User: The target is an arsenate reductase family protein, or possibly one domain of it: MTPLFLQYPACSTCQKAKKWLIENNIEYTNRLIVEDNPTVEELKAWIPRSGLPIKKFFNTSGLVYKELKLSEKLPSMTEEEQIALLATNGKLVKRPLVVTDSFVLVGFKPDEWEKLK
The starting binder is a nanobody (VHH): QVQLVESGGGLVQPGGSLRLSCAASGFTFSDYAMGWFRQDPGKEREFVAALSIRFGLAAYADSVKGRFTISRDNAKNTLYLQMNNPKPEDTAVYYCARGDSRIFRQRAEEYDYWGQGTQVTVSS

Here is the predicted structure of the unmutated complex.
């Protein structure tokens, strides 16, 4: 499976990740995380495949996260409710993401991204 | 049995205000997300605003953001839509709807129960 790269072009971290993929000759399918945001079904598959807690999928520094006061509200929500919330707005989702058949990478961390090679 | 009854529609001048109400019964109000949709004849229902009742999380269509406010009164099991600075393009039948979960959705097909609608006409 060609890796799926979900990114926001204006985000500097996403730009660094794109440059890293190109420099390492890694083919990928591009997906705009805000305009073509992850679905509930995708997140249900991707979160366990990442091996990370669901909180890592939230863009906690983002304006939407802060405006909704999610730091106060998420603790009272179930994981199913949190997944549903992530699927409502791509600006809530941590970027970039890389999705493969066997693993999911959240945020750009070059040492972790070595798996793509 | 689930009932949703809208009220408060009518004729309003551009730049004025109008508040729609949706009286809800037959279910535990805080267990659901609720929304307002609107419809012109011959068109599909358009998302206006939604609220996750328990969590107070709201979403708005871009066309109404900053002008309309969704709110609720849990003691009265009532959902509201405050329509400030309405425009002629806001003229439509407005529907109150209840979803199947606690988190709002923006697509009409994700909503299980609907009121009969209330007409809002913004004079041109």
């Amino acid at each position: 499976m060609t890796p799926l790269f979900l990114q926001y072009p204006a985000c500097s971290t996403c730009q660094k990740a794109k440059k890293w993929l190109i420099e390492n000759n890694i083919e990928y399918t591009n997906r705009l995380i805000v305009e073509d945001n992850p679905t509930v079904e995708e997140l249900k598959a991707w979160i366990p495949r990442s091996g990370l807690p669901i909180k890592k999928f939230f863009n906690t520094s983002g304006l939407v996260y802060k405006e909704l006061k999610l730091s106060e509200k998420l603790p009272s929500m179930t994981e199913e409710e949190q997944i549903a919330l992530l699927a409502t707005n791509g600006k809530l989702v941590k970027r970039p993401l890389v999705v493969t058949d066997s693993f999911v990478l959240v945020g750009f961390k070059p040492d972790e991204w070595e798996k793509l090679k | 049995q689930v009932q949703l009854v809208e009220s408060g529609g009518g004729l309003v001048q551009p730049g004025g205000s109008l508040r729609l109400s949706c009286a809800a019964s037959g279910f535990t109000f805080s267990d659901y997300a609720m929304g307002w949709f609107r419809q012109d004849p011959g068109k599909e229902r358009e998302f206006v605003a939604a609220l996750s009742i328990r969590f107070g999380l709201a979403a708005y269509a871009d066309s109404v953001k900053g002008r309309f406010t969704i709110s609720r009164d849990n003691a009265k099991n009532t959902l509201y839509l405050q329509m400030n600075n309405p425009k002629p393009e806001d003229t439509a039948v407005y529907y109150c709807a209840r979803g199947d979960s606690r988190i709002f959705r923006q697509r009409a097909e994700e909503y299980d129960y609907w009121g009969q609608g209330t007409q809002v006409t913004v004079s041109s």
Where do they meet?

Model: On a mostly helical patch of the target. Numbering runs sequentially along each chain, with no antibody scheme. In the binder's CDR2 loop, Phe55 lies against the target's Met77 and Glu81, its backbone hydrogen-bonded to Lys73, while binder Leu57 rests on the target's Leu68, Lys73 and Leu85. In CDR3, Arg102 forms a salt bridge with target Glu81, Ile103 touches target Glu81 and Ala84, and Phe104 meets target Thr88.

All structures and binding effects here are computed, and none is measured in a laboratory. Each design changes the binder and is compared with the reference, the best so far.

User: What does Phe104→Trp do in CDR3?

Model: Predicted binding is much weaker. Phe104 rests against the target's Thr88, but with tryptophan no reliable pose emerges. The double ring may be too bulky for this spot.

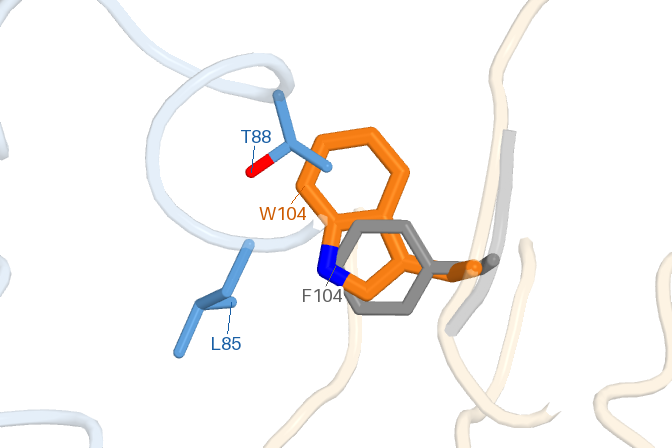
Phe104→Trp overlaid on the reference pose near Leu85 and Thr88, with the old side chain gray, the new one orange and target residues blue. In every panel, a dashed line is a polar contact in that particular model; some don't hold up in repeat predictions, and the text doesn't count them.

User: And Gly56→Trp, in CDR2?

Model: Computed binding goes down sharply. Gly56 only grazes the target's Lys73, and tryptophan leaves the complex without a dependable pose. The loop may need glycine's small size or its backbone freedom.

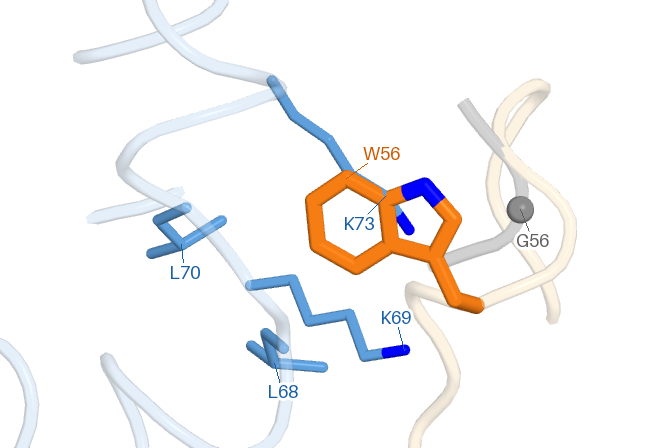
Gly56→Trp overlaid on the reference pose, by target Leu68, Lys69, Leu70 and Lys73.

User: How about Ser30→Asp in CDR1, together with Leu57→Ile?

Model: This design outperforms in silico and becomes the reference. Ile57 keeps leucine's contacts with the target's Leu68, Lys73 and Leu85 and adds Leu70, while binder Gly56 gains a backbone hydrogen bond to target Lys73. Residue 30 has no stable contact before or after. A closer fit among the leucines is a plausible cause, though the two changes are not separated.

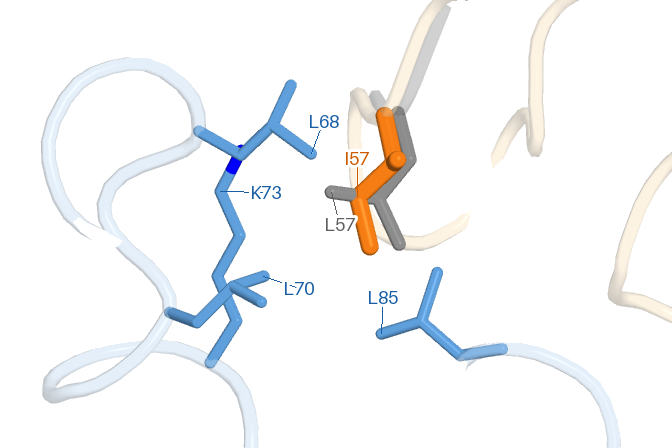
Leu57→Ile among target Leu68, Leu70, Lys73 and Leu85.

User: What follows from Ile53→Leu in CDR2 with Arg102→Pro?

Model: The pair underperforms badly in silico, with no trustworthy pose. Ile53 has no lasting target contact, whereas Arg102 pairs with the target's Glu81. Proline removes that positive charge and constrains the backbone, making it the likelier cause, although residue 53 could affect loop shape.

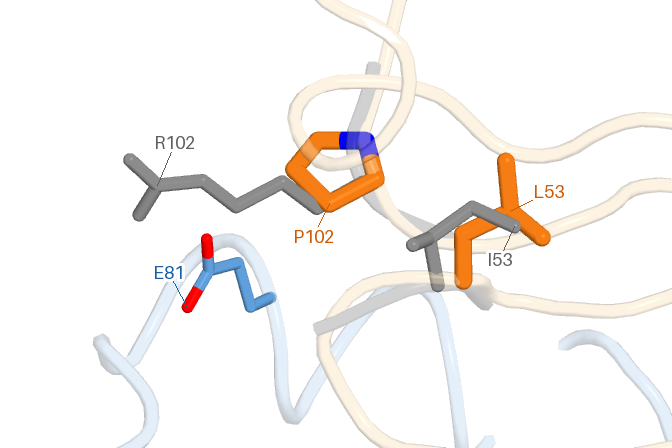
Arg102→Pro and Ile53→Leu, shown with target Glu81.

User: And Ile57→Pro with Phe104→Met?

Model: Predicted binding is far weaker. The reference has Ile57 nestled among the target's leucines and Phe104 on target Thr88, but this design finds no convincing placement. Proline may distort CDR2, and methionine gives up a flat ring, so either could be responsible.

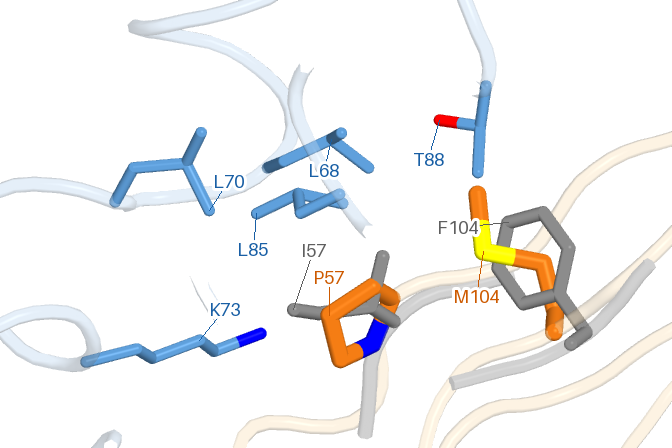
Ile57→Pro and Phe104→Met overlaid on the reference pose, with target Leu68, Leu70, Lys73, Leu85 and Thr88.

User: What about Ile57→Val?

Model: Computed binding goes down steeply. Valine still touches the target's Leu68 and Leu85 but loses Leu70 and Lys73. It branches like isoleucine and is just one carbon shorter, which suggests that this position needs reach as well as hydrophobicity.

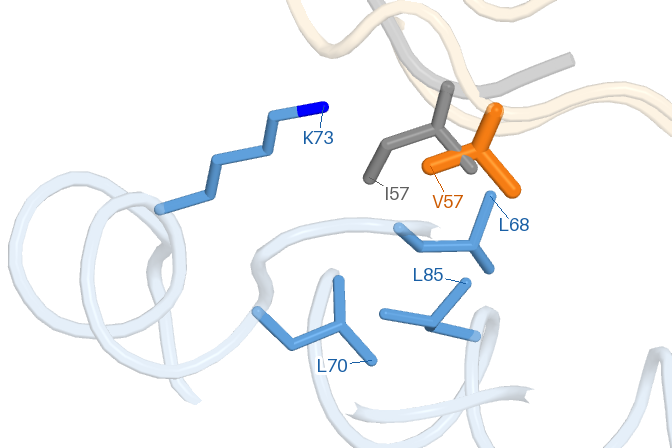
Ile57→Val beside target Leu68, Leu70, Lys73 and Leu85.

User: How does Phe55→Ile fare?

Model: It underperforms by a wide margin in silico. Isoleucine keeps the backbone bond to the target's Lys73 and the contacts with Met77 and Glu81, and also leans on Lys73. Binder Arg54 even gains a salt bridge to target Glu81. However, Gly56 loses its bond to target Lys73, and Ile57 comes off target Leu68. The ring may help seat the whole loop.

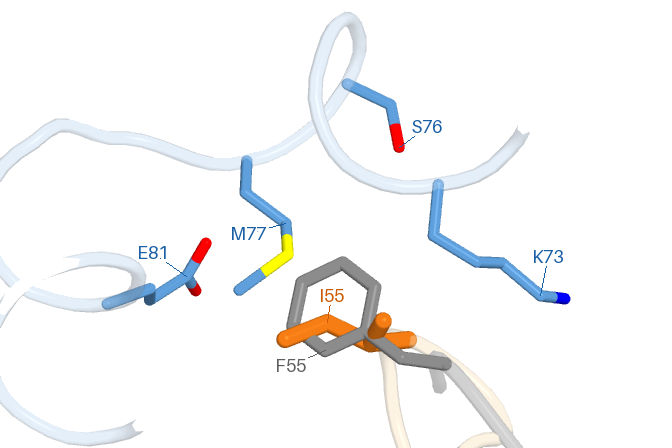
Phe55→Ile with target Lys73, Ser76, Met77 and Glu81.

User: What happens with Phe55→Gln and Ile103→Leu?

Model: Predicted binding is much weaker, and the pose is uncertain. Glutamine puts a flexible polar chain where a ring covers the target's Met77, while leucine reshapes the side chain lying on target Glu81 and Ala84. Their effects cannot be told apart.

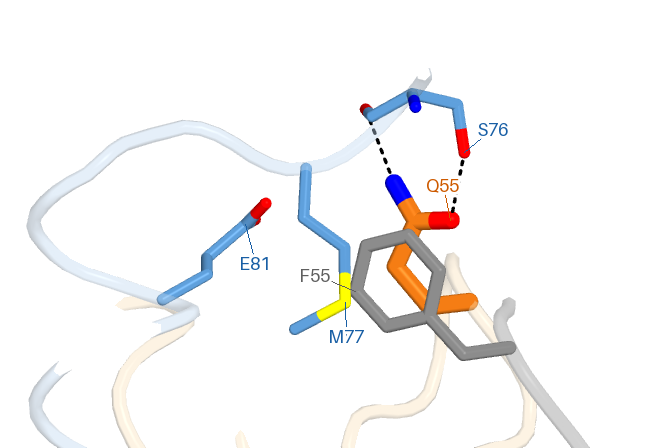
Phe55→Gln near target Ser76, Met77 and Glu81.

User: And Phe104→Tyr?

Model: Computed binding stays about level, so the reference keeps phenylalanine. Tyrosine preserves the contact with the target's Thr88 and adds a hydrogen bond to it. That bond may do little more than replace bonds to water.

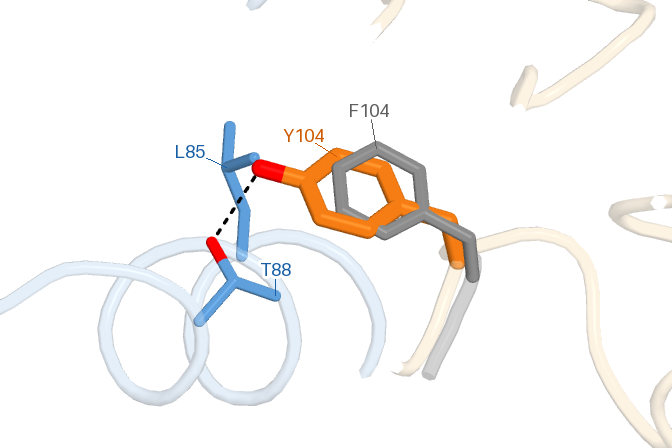
Phe104→Tyr next to target Leu85 and Thr88.

User: What about Ile57→Leu with Gln106→Lys in CDR3?

Model: Predicted binding is weaker, and neither change is kept. Leu57 touches the same target residues as isoleucine: Leu68, Leu70, Lys73 and Leu85. Where Gln106 only brushes the target's Thr88, lysine hydrogen-bonds to its backbone. These contacts do not explain the decline.

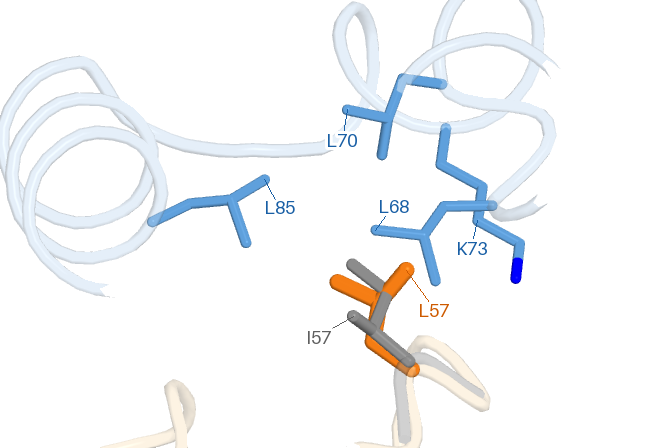
Ile57→Leu with target Leu68, Leu70, Lys73 and Leu85.

User: How do Phe55→Tyr and Phe104→His do together?

Model: Computed binding goes up, and both join the reference. Tyr55 retains the backbone bond to the target's Lys73 and the packing against Met77 and Glu81, and adds a hydrogen bond to Glu81. His104 sits on target Thr88 as phenylalanine does. A hydroxyl suits a neighbouring carboxylate, so tyrosine may contribute, but histidine could too.

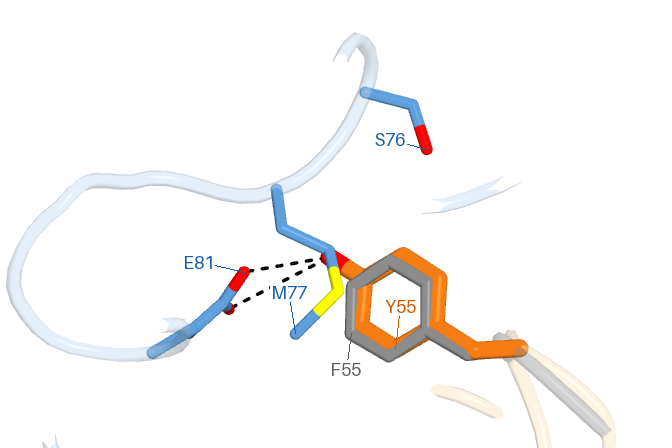
Phe55→Tyr beside target Ser76, Met77 and Glu81.

User: What does Ala58→Phe do in CDR2?

Model: Predicted binding is stronger, making this the new reference. Alanine scarcely reaches the target's Leu68, whereas phenylalanine lies against both Leu68 and Glu67. Binder Ile57 gives up its contact with target Lys73, but covering more of the helix with a nonpolar ring apparently outweighs that.

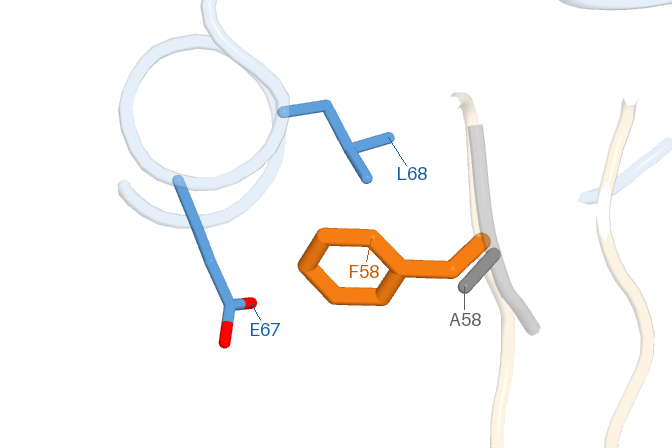
Ala58→Phe with target Glu67 and Leu68.

User: And Phe58→Trp with Arg105→Val in CDR3?

Model: That design underperforms heavily in silico and has no reliable pose. Tryptophan may be too large for phenylalanine's place on the target's Glu67 and Leu68. Arg105 makes no consistent target contact, but it could support CDR3's shape, so the cause stays open.

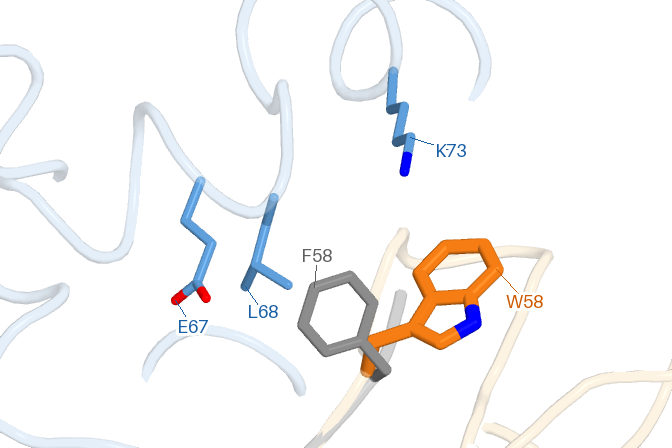
Phe58→Trp overlaid on the reference pose, near target Glu67, Leu68 and Lys73.

User: What about Tyr55→Gly plus Phe58→Leu?

Model: Computed binding goes down a long way, and no clear pose remains. Glycine removes the side chain that meets the target's Met77 and Glu81, and leucine replaces the ring on target Glu67 and Leu68. Losing both rings probably costs much of CDR2's packing, though leucine alone is untested.

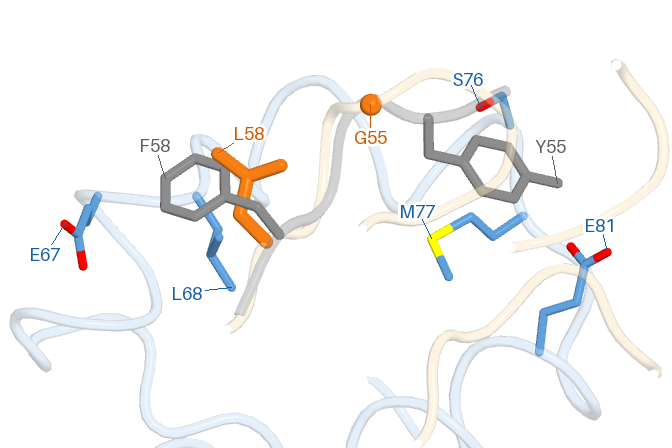
Tyr55→Gly and Phe58→Leu overlaid on the reference pose, with target Glu67, Leu68, Ser76, Met77 and Glu81.

User: How does Tyr55→Ile compare?

Model: Predicted binding is far weaker. Isoleucine holds on to the target's Met77 but loses Glu81 and the backbone bond to Lys73. The effect spreads to CDR3: Ile103 loses a contact it has in the reference with target Leu85, and His104 leaves target Thr88. As with Phe55→Ile, removing the ring seems to unsettle other parts of the interface.

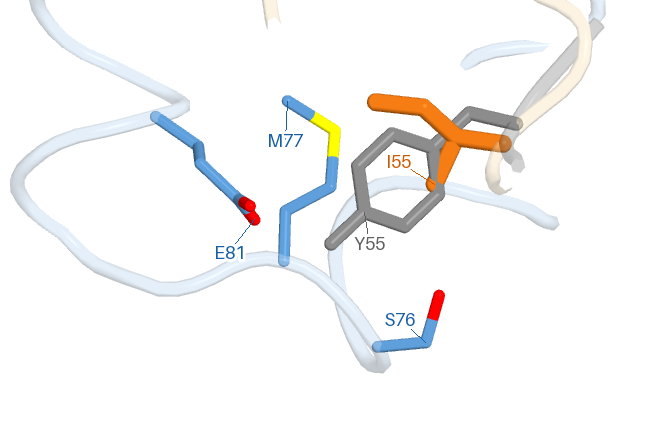
Tyr55→Ile by target Ser76, Met77 and Glu81.

User: And His104→Asp?

Model: In silico it underperforms severely, with no dependable placement. Histidine offers the target's Thr88 a flat ring, while aspartate is short and negatively charged. It probably packs poorly there and is costly to pull out of water.

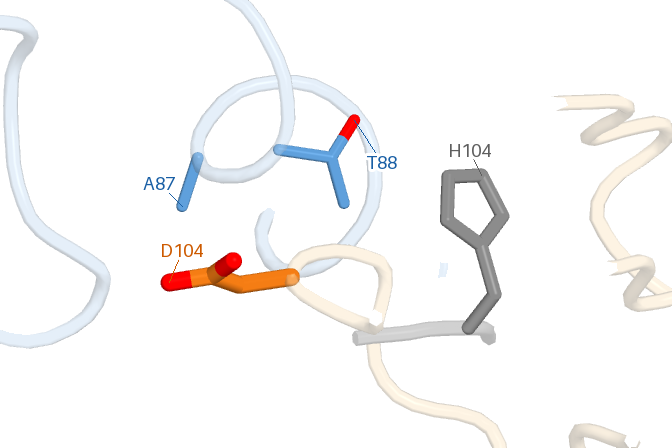
His104→Asp overlaid on the reference pose, beside target Ala87 and Thr88.

User: What comes of Phe58→Glu with His104→Tyr?

Model: Computed binding goes down markedly. Glu58 loses the target's Glu67 and hardly reaches Leu68, and binder Ile57 slips off target Leu70 and Met77, both of which it touches in the reference. Tyr104 keeps the contact with target Thr88 and adds a hydrogen bond. Since tyrosine is tolerated in an earlier design, suspicion falls on glutamate, which may be repelled by Glu67, though the pair does not prove it.

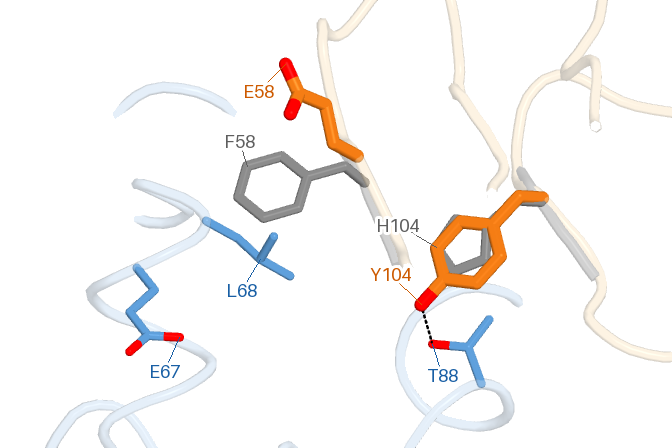
His104→Tyr and Phe58→Glu with target Glu67, Leu68 and Thr88.

User: And Gly56→Gln with Ile57→Ala?

Model: Predicted binding is much weaker, with no credible pose. In the reference, Gly56 bonds through its backbone to the target's Lys73, and Ile57 touches target Leu68, Leu70, Met77 and Leu85. Glutamine may crowd the loop, and alanine is probably too short to span those residues. Either would fit the earlier results at these positions.

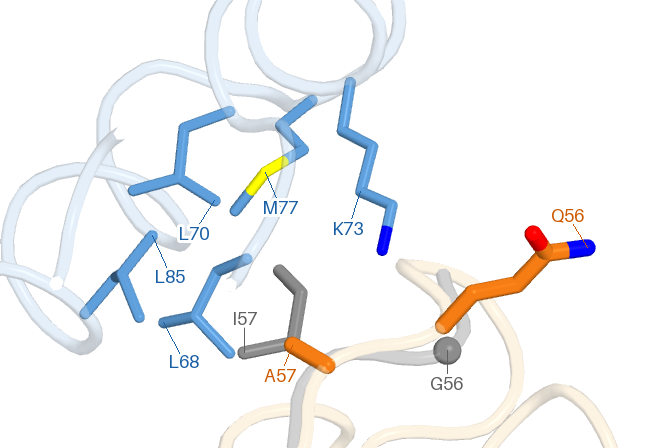
Ile57→Ala and Gly56→Gln overlaid on the reference pose, with target Leu68, Leu70, Lys73, Met77 and Leu85.

User: Which design is best overall?

Model: The one carrying Ser30→Asp, Phe55→Tyr, Leu57→Ile, Ala58→Phe and Phe104→His. Its predicted binding is far stronger than the starting nanobody's, and its interface is modelled with confidence.

Its sequence is: QVQLVESGGGLVQPGGSLRLSCAASGFTFDDYAMGWFRQDPGKEREFVAALSIRYGIFAYADSVKGRFTISRDNAKNTLYLQMNNPKPEDTAVYYCARGDSRIHRQRAEEYDYWGQGTQVTVSS

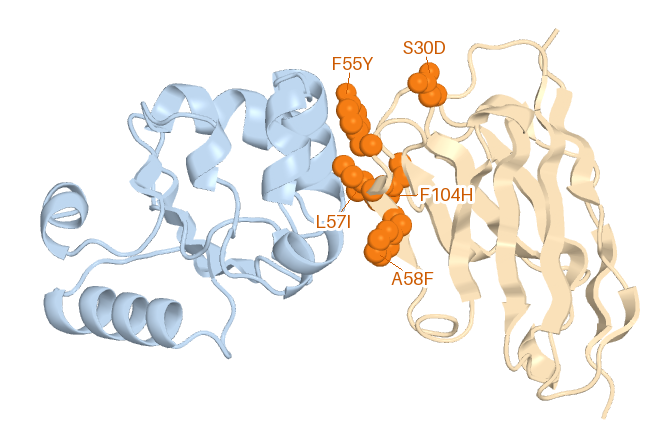
The whole final complex, with the target pale blue, the binder pale orange and side chains that differ from the start as orange spheres.

User: So what does this target want from a binder?

Model: The predictions favor a closely fitted CDR2. Position 55 does best with an aromatic ring over the target's Met77 and Glu81, and tyrosine also offers Glu81 a hydrogen bond. Glycine is favored at 56, where its backbone joins that of 55 in bonding to target Lys73. Position 57 needs a hydrophobic side chain with isoleucine's reach for the target's Leu68, Leu70, Met77 and Leu85. At 58, phenylalanine extends the interface over target Glu67 and Leu68.

In CDR3, the best design pairs Arg102 with target Glu81 and lays Ile103 on target Glu81, Ala84 and Leu85, though neither is changed alone. Position 104 favors a single ring against target Thr88, such as histidine, phenylalanine or tyrosine.

The predictions argue against isoleucine at 55, bulk at 56, a shorter side chain at 57, and tryptophan or aspartate at 104. Proline at 57 or 102 and glutamate or tryptophan at 58 also look unfavorable, but appear only in paired changes. An added hydrogen bond or salt bridge does not by itself promise stronger predicted binding, especially when the surrounding packing is lost.